# Mutating a nanobody against a winged helix-turn-helix domain-containing protein

The target was a winged helix-turn-helix domain-containing protein, possibly a single domain of it: MEFIKPRRKITYKERIQQIGELLNKYGEVSQIDLFKKWQITPHYIRTLLLYAKQVYTYAEYDEENGVLYIPERKQKGEASNE

The starting nanobody, numbered sequentially rather than by an antibody scheme: QVQLQESGGGLVMTGGSLRLSCAVSGRTSNIFFMAWFRQAPGKEREFVSGMLWGISFTYSADSVKDRFTISRDKTKNTVYLQMNSLKPEDTAVYYCAAAGLDSPGPDEDDESYYYWGQGTQVTVSS

Predicted starting complex, target first:
Amino acid sequence: MEFIKPRRKITYKERIQQIGELLNKYGEVSQIDLFKKWQITPHYIRTLLLYAKQVYTYAEYDEENGVLYIPERKQKGEASNE
Amino acid sequence: QVQLQESGGGLVMTGGSLRLSCAVSGRTSNIFFMAWFRQAPGKEREFVSGMLWGISFTYSADSVKDRFTISRDKTKNTVYLQMNSLKPEDTAVYYCAAAGLDSPGPDEDDESYYYWGQGTQVTVSS
Repeated sequence: MEFIKPRRKITYKERIQQIGELLNKYGEVSQIDLFKKWQITPHYIRTLLLYAKQVYTYAEYDEENGVLYIPERKQKGEASNE
Repeated sequence: QVQLQESGGGLVMTGGSLRLSCAVSGRTSNIFFMAWFRQAPGKEREFVSGMLWGISFTYSADSVKDRFTISRDKTKNTVYLQMNSLKPEDTAVYYCAAAGLDSPGPDEDDESYYYWGQGTQVTVSS
């Protein structure tokens, strides 16, 4: 990049896609994880997680702890009786 | 593209109520978040209240959160701002704004909103 900085900022769509990647890879994604990753406000993170729940319908949202998770995938990571 | 048109502004006495409307037309499937902003003379434009387009999630700035309520009529492409217990400091031009999935964050920054109405004046007299 010479003198022009990239004008592309991370869009809501891209953030939702990254949430899906983390959700599928680890079985969960928390507000704390996203705060560390993006350093954006807790309110903004909550908005993204609530929207992501509608996109990734196999996940559940734990509002008390601010975690989007896959109930069966988290348990399957330790079990082989699928 | 999305077009926004506000209405419902006017003159109201302190303690009164007013309901603003924002008619939304165009490609509404791209809308992620809707918000109301306001700008008083000589001040920066500020976030008032916002909502996710697709689900029942709303929030408002601390200064108005017990008095103002944002809502949407799902059968119409219309967003409302119900303003109760109005005070002179609520006097401002009120703007409806929309952010799409291609918009950056955060949702409280006016720079994250690509679509704006022309504004409606609210004046609260003593």

Every structure and outcome here came from a predictive model, not from laboratory measurement.

## Step 1: Pro106Ser

Pro106, in the nanobody's CDR3, rested against target Tyr44. The prediction placed Pro106Ser below the starting design, which remained the working design. No reliable binding pose emerged; proline may have supplied both nonpolar contact and loop stiffness.

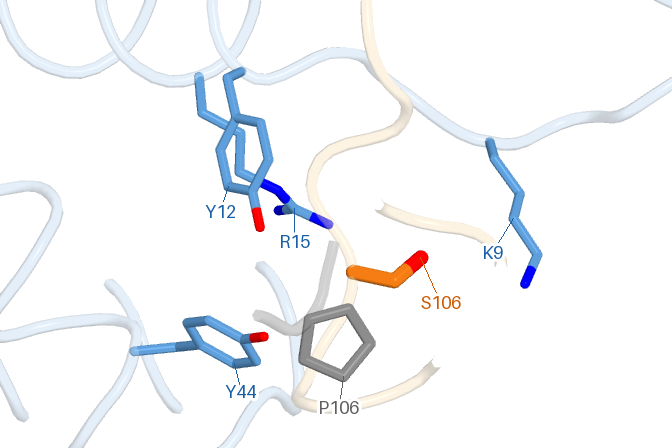
Pro106Ser near target Tyr12 and Tyr44, with the old side chain gray, the new one orange and target residues blue. The close-ups each come from a single predicted structure, whose polar contacts are dashed; the text counts only contacts that most of the models share.

## Step 2: Gly105Arg and Asp107Tyr

In CDR3, Gly105 and Asp107 made backbone hydrogen bonds to target Tyr44 and Tyr12, respectively. Against the working design, the pair likely lost on predicted binding. The complex could not be modelled with confidence. Crowding was plausible, but neither mutation was tested alone.

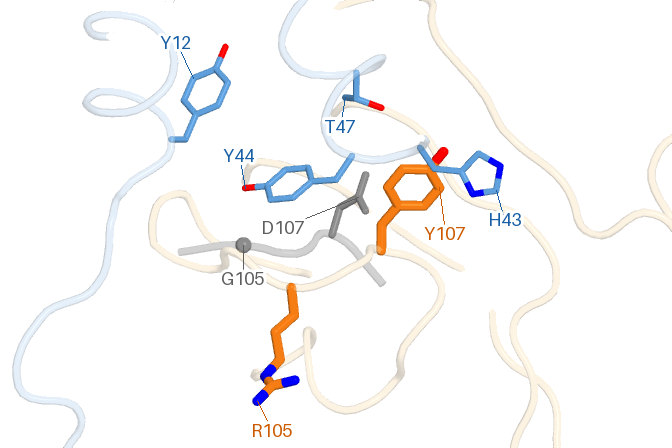
Gly105Arg and Asp107Tyr near target Tyr12, His43, Tyr44 and Thr47.

## Step 3: Asp102Asn and Ser112Arg

Also in CDR3, Asp102 grazed target Thr11 and Lys13, while Ser112 had no lasting contact. For this variant, modelled binding probably deteriorated. Its pose was uncertain, though a more positive loop may have been a poor match for the target's nearby lysines.

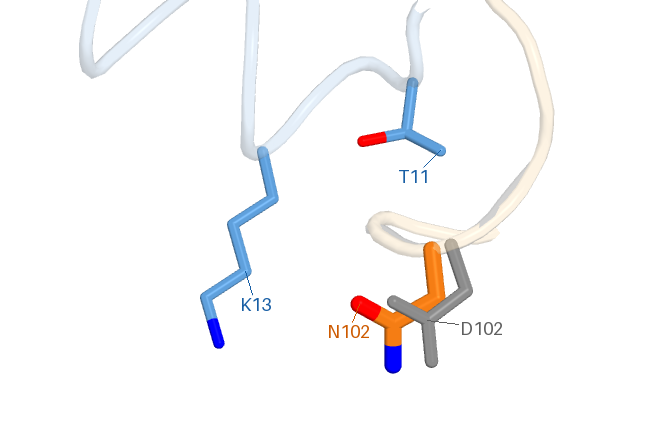
Asp102Asn beside target Thr11 and Lys13.

## Step 4: Ser103Phe

Ser103 of CDR3 lay against target Tyr12, and their backbones were hydrogen-bonded. When Ser103Phe was introduced, the predicted complex was weaker. No dependable pose was found, perhaps because the ring could not fit where the chains ran so close.

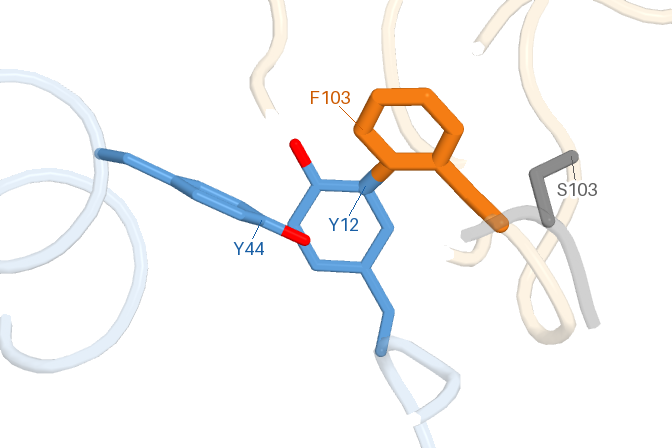
Ser103Phe near target Tyr12 and Tyr44.

## Step 5: Ile55Val and Ser103Ala

Ile55 of CDR2 touched Leu50 and Gln54 on a target helix, and Ser103 paired with target Tyr12. The variant showed about the same computed affinity and was not kept.

Ala103 preserved the backbone bond and packing, suggesting that serine's hydroxyl was dispensable. The shorter Val55 reached only Gln54, and nanobody Glu111 gained a salt bridge to target Lys9.

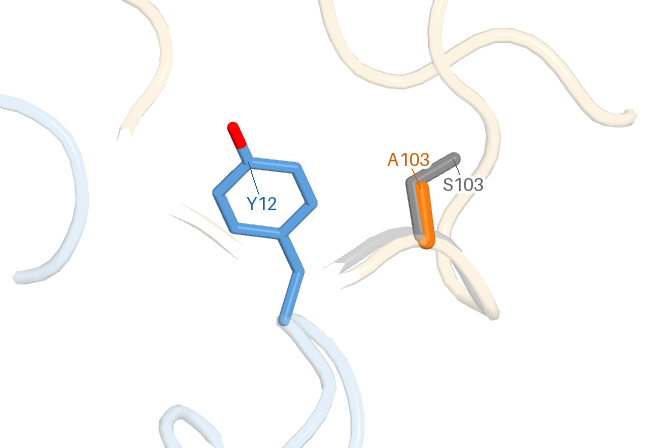
Ser103Ala beside target Tyr12.

## Step 6: Phe32Tyr

Phe32 of CDR1 sat among target Tyr12, Thr47 and Tyr51. Modelling placed Phe32Tyr above the working design, and it was carried forward.

Tyr32 kept the aromatic contacts but no longer packed against Thr47. The salt bridge from Glu111 to target Lys9 appeared again, but it had also accompanied a tie, so the contacts did not clearly explain the gain.

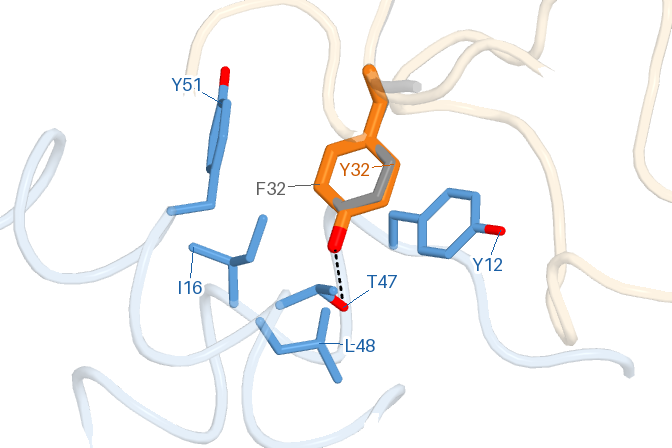
Phe32Tyr among target Tyr12, Thr47 and Tyr51.

## Step 7: Asp107Pro

Asp107 now only brushed target Tyr12. Against the working design, Asp107Pro likely won on predicted binding, and it was adopted alongside Tyr32.

Pro107 nestled against target Tyr12 and Tyr44. Its nonpolar ring probably suited these aromatics better than a carboxylate and may have steadied the loop. Elsewhere, Tyr32 gained a hydrogen bond to the backbone of target Thr47, Leu101 met target Lys13, and Ile55 left target Leu50.

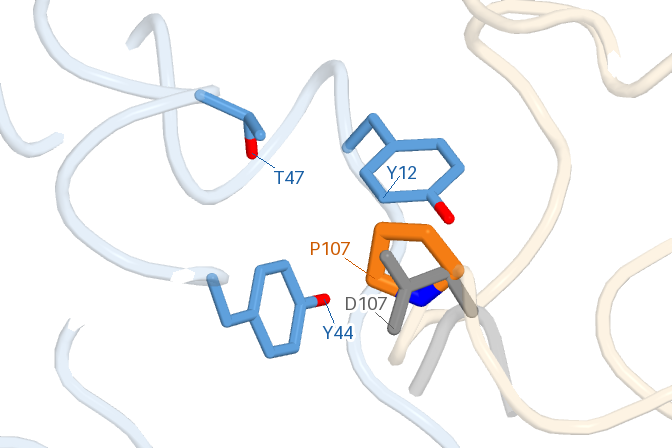
Asp107Pro near target Tyr12, Tyr44 and Thr47.

## Step 8: Ser103Val

Ser103 still held target Tyr12 through packing and a backbone bond. For the Ser103Val variant, predicted binding probably deteriorated sharply. The model gave no trustworthy pose. Valine branches right beside the backbone and, like phenylalanine, may have needed more room than serine or alanine.

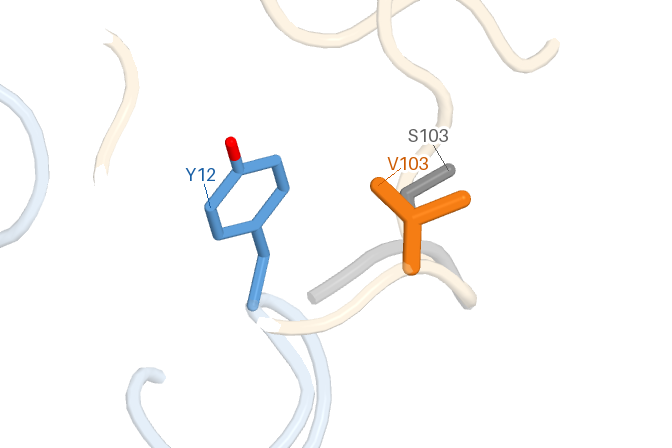
Ser103Val beside target Tyr12.

## Step 9: Pro104Ser

Pro104 of CDR3 leaned on Lys9 in a target loop. With Pro104Ser introduced, the modelled complex was about as tight, and proline stayed.

Ser104 still touched Lys9, so that contact apparently needed no ring. Gly105 gained a backbone hydrogen bond to target Tyr12, perhaps offsetting the lost packing of Ile55, Leu101 and Pro107 against target Tyr51, Lys13 and Tyr12, respectively.

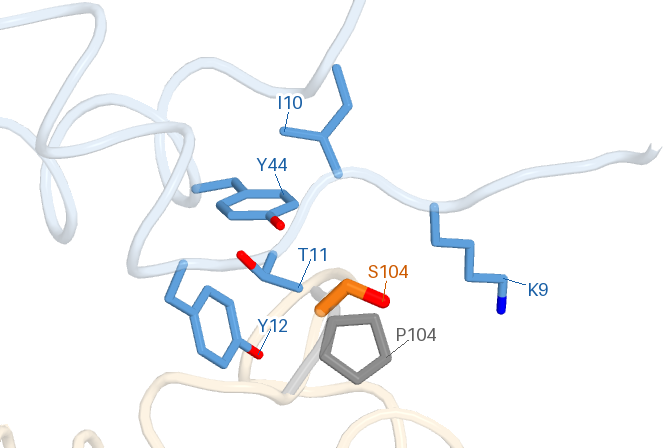
Pro104Ser near target Lys9, Ile10, Thr11 and Tyr12.

## Step 10: Thr58Ser and Ser103Asp

Thr58 of CDR2 had no persistent target contact, whereas Ser103 adjoined target Tyr12. This variant showed a large loss in computed affinity. Its pose was unresolved. Pressing a charge against Tyr12 may have been costly, although this step did not separate the mutations.

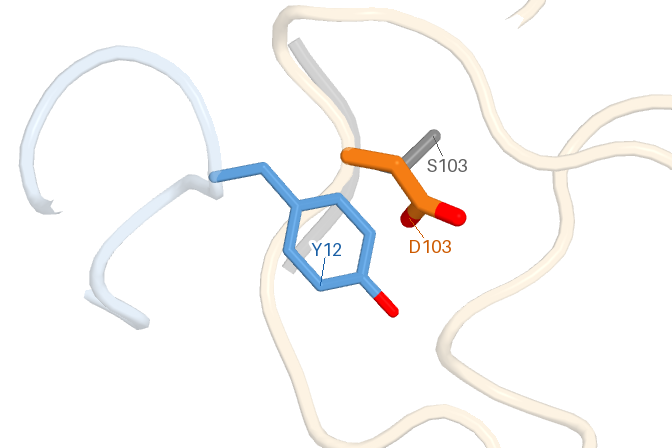
Ser103Asp, laid onto the earlier design's pose, beside target Tyr12.

## Step 11: Pro107Ile

Pro107 contacted target Tyr12 and Tyr44. The prediction put Pro107Ile far below the working design.

Ile107 touched target His43 instead, which Phe57 of CDR2 also picked up, while Ile55 and Leu101 lost packing against target Tyr51 and Lys13, respectively. Since isoleucine is also nonpolar, proline's advantage probably depended on its compact shape or constrained backbone.

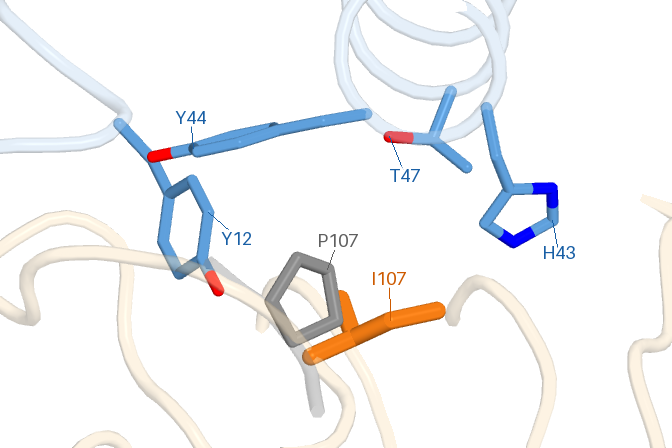
Pro107Ile near target Tyr12, His43 and Tyr44.

## Step 12: Leu101Pro and Ser103Gly

Leu101 of CDR3 bonded backbone to backbone with target Tyr12 and Lys13 and lay against Lys13 and Tyr51; Ser103 also bonded to Tyr12. Against the working design, the pair likely lost heavily on predicted binding.

No convincing pose remained. Proline lacks the amide hydrogen used in backbone bonding and glycine loosens loops, so either could have disrupted the pairing.

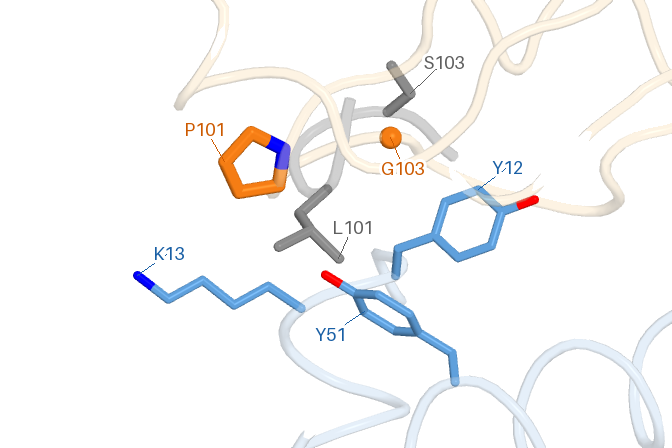
Leu101Pro and Ser103Gly near target Tyr12, Lys13 and Tyr51.

## Step 13: Gly105His

The backbone of Gly105 was hydrogen-bonded to target Tyr44. For Gly105His, modelled binding probably worsened greatly.

His105 instead touched target Lys9 and made a backbone bond to target Tyr12. That tyrosine also gained a hydrogen bond from nanobody Ser112 but lost its packing with Pro107. The added side chain seemingly forced a rearrangement that the new contacts could not repay.

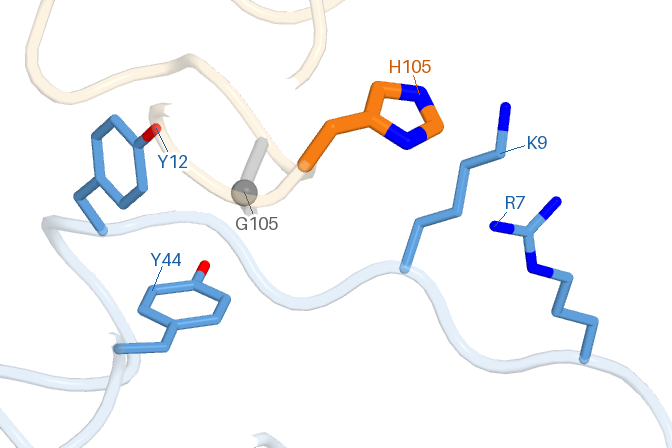
Gly105His near target Lys9, Tyr12 and Tyr44.

## Step 14: Tyr59Trp and Gly105Arg

Tyr59 of CDR2 skimmed target His43 and Thr47, and Gly105 bonded to target Tyr44. When both mutations were introduced, the predicted complex was much weaker. The nanobody could not be placed reliably. Crowding at position 105 would fit earlier steps, but tryptophan may have contributed.

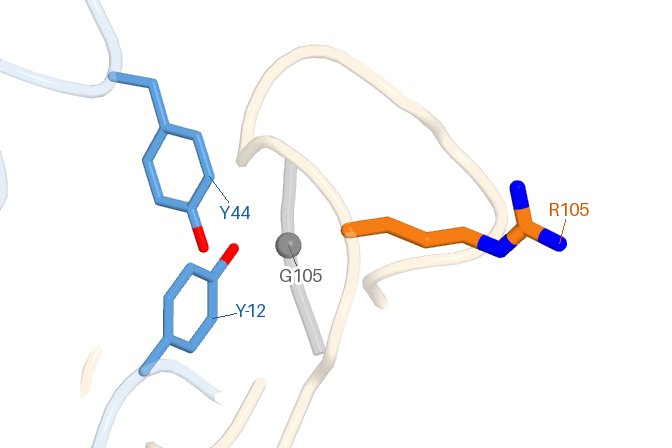
Gly105Arg near target Tyr12 and Tyr44.

## Step 15: Gly105Ile

Gly105, the backbone partner of target Tyr44, was changed alone. The Gly105Ile variant showed a steep drop in computed affinity. It had no well-defined pose. With histidine, arginine and isoleucine all faring poorly, the position seemed to need glycine's size or backbone freedom.

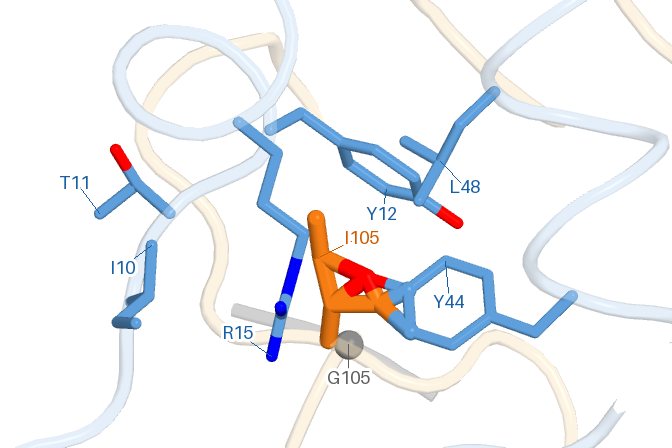
Gly105Ile near target Tyr12, Arg15 and Tyr44.

## Step 16: Tyr32Phe and Thr58Ser

Tyr32 touched target Tyr12 and Tyr51 and was hydrogen-bonded to target Thr47, while Thr58 made no consistent contact. Modelling placed the pair above the working design, and both mutations were kept.

Phe32 exchanged hydrogen bonding to Thr47 for packing, Leu52 of CDR2 gained contact with target Tyr51, and Ser58 stayed unengaged. Pro107 may have shifted the preference at position 32 since step 6, or Ser58 may have helped indirectly; neither mutation could be credited alone.

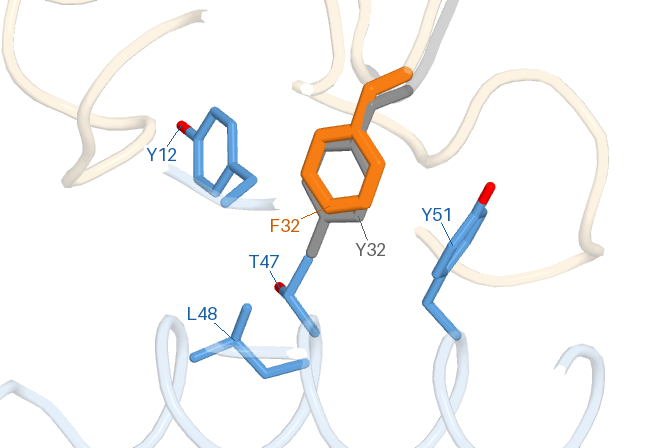
Tyr32Phe among target Tyr12, Thr47, Leu48 and Tyr51.

## What this target wants from a binder

The best design came from step 16. It differed from the start only by Thr58Ser and Asp107Pro, yet was predicted to bind far better, with a confidently modelled interface.

Final sequence: QVQLQESGGGLVMTGGSLRLSCAVSGRTSNIFFMAWFRQAPGKEREFVSGMLWGISFSYSADSVKDRFTISRDKTKNTVYLQMNSLKPEDTAVYYCAAAGLDSPGPPEDDESYYYWGQGTQVTVSS

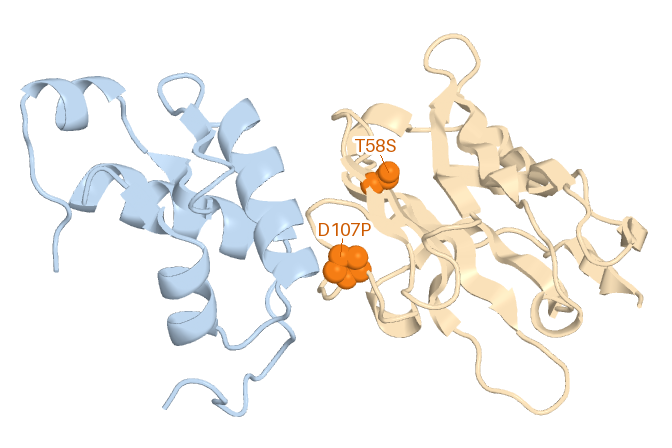
The final complex, with the target pale blue, the nanobody pale orange and side chains that differ from the start as orange spheres.

The predictions favored aromatic and aliphatic side chains at nanobody positions 32, 33, 52, 55, 57 and 59, covering the target's helical face from His43 to Gln54. Position 32 accepted phenylalanine or tyrosine, with neither established as better in every setting.

In CDR3, they favored backbone pairing of Leu101 and Ser103 with the target's Tyr12 and Lys13 segment, a small side chain at 103, glycine at 105, and prolines at 106 and 107 against target Tyr44. Glu111 supplied a negative partner for target Lys9, while position 104 tolerated serine.

They disfavored bulk or branching at 103, added side chains at 105, and replacement of proline at 106 or 107. On the weaker evidence of paired mutations, they also argued against proline at 101, aspartate or glycine at 103, and a more positive CDR3.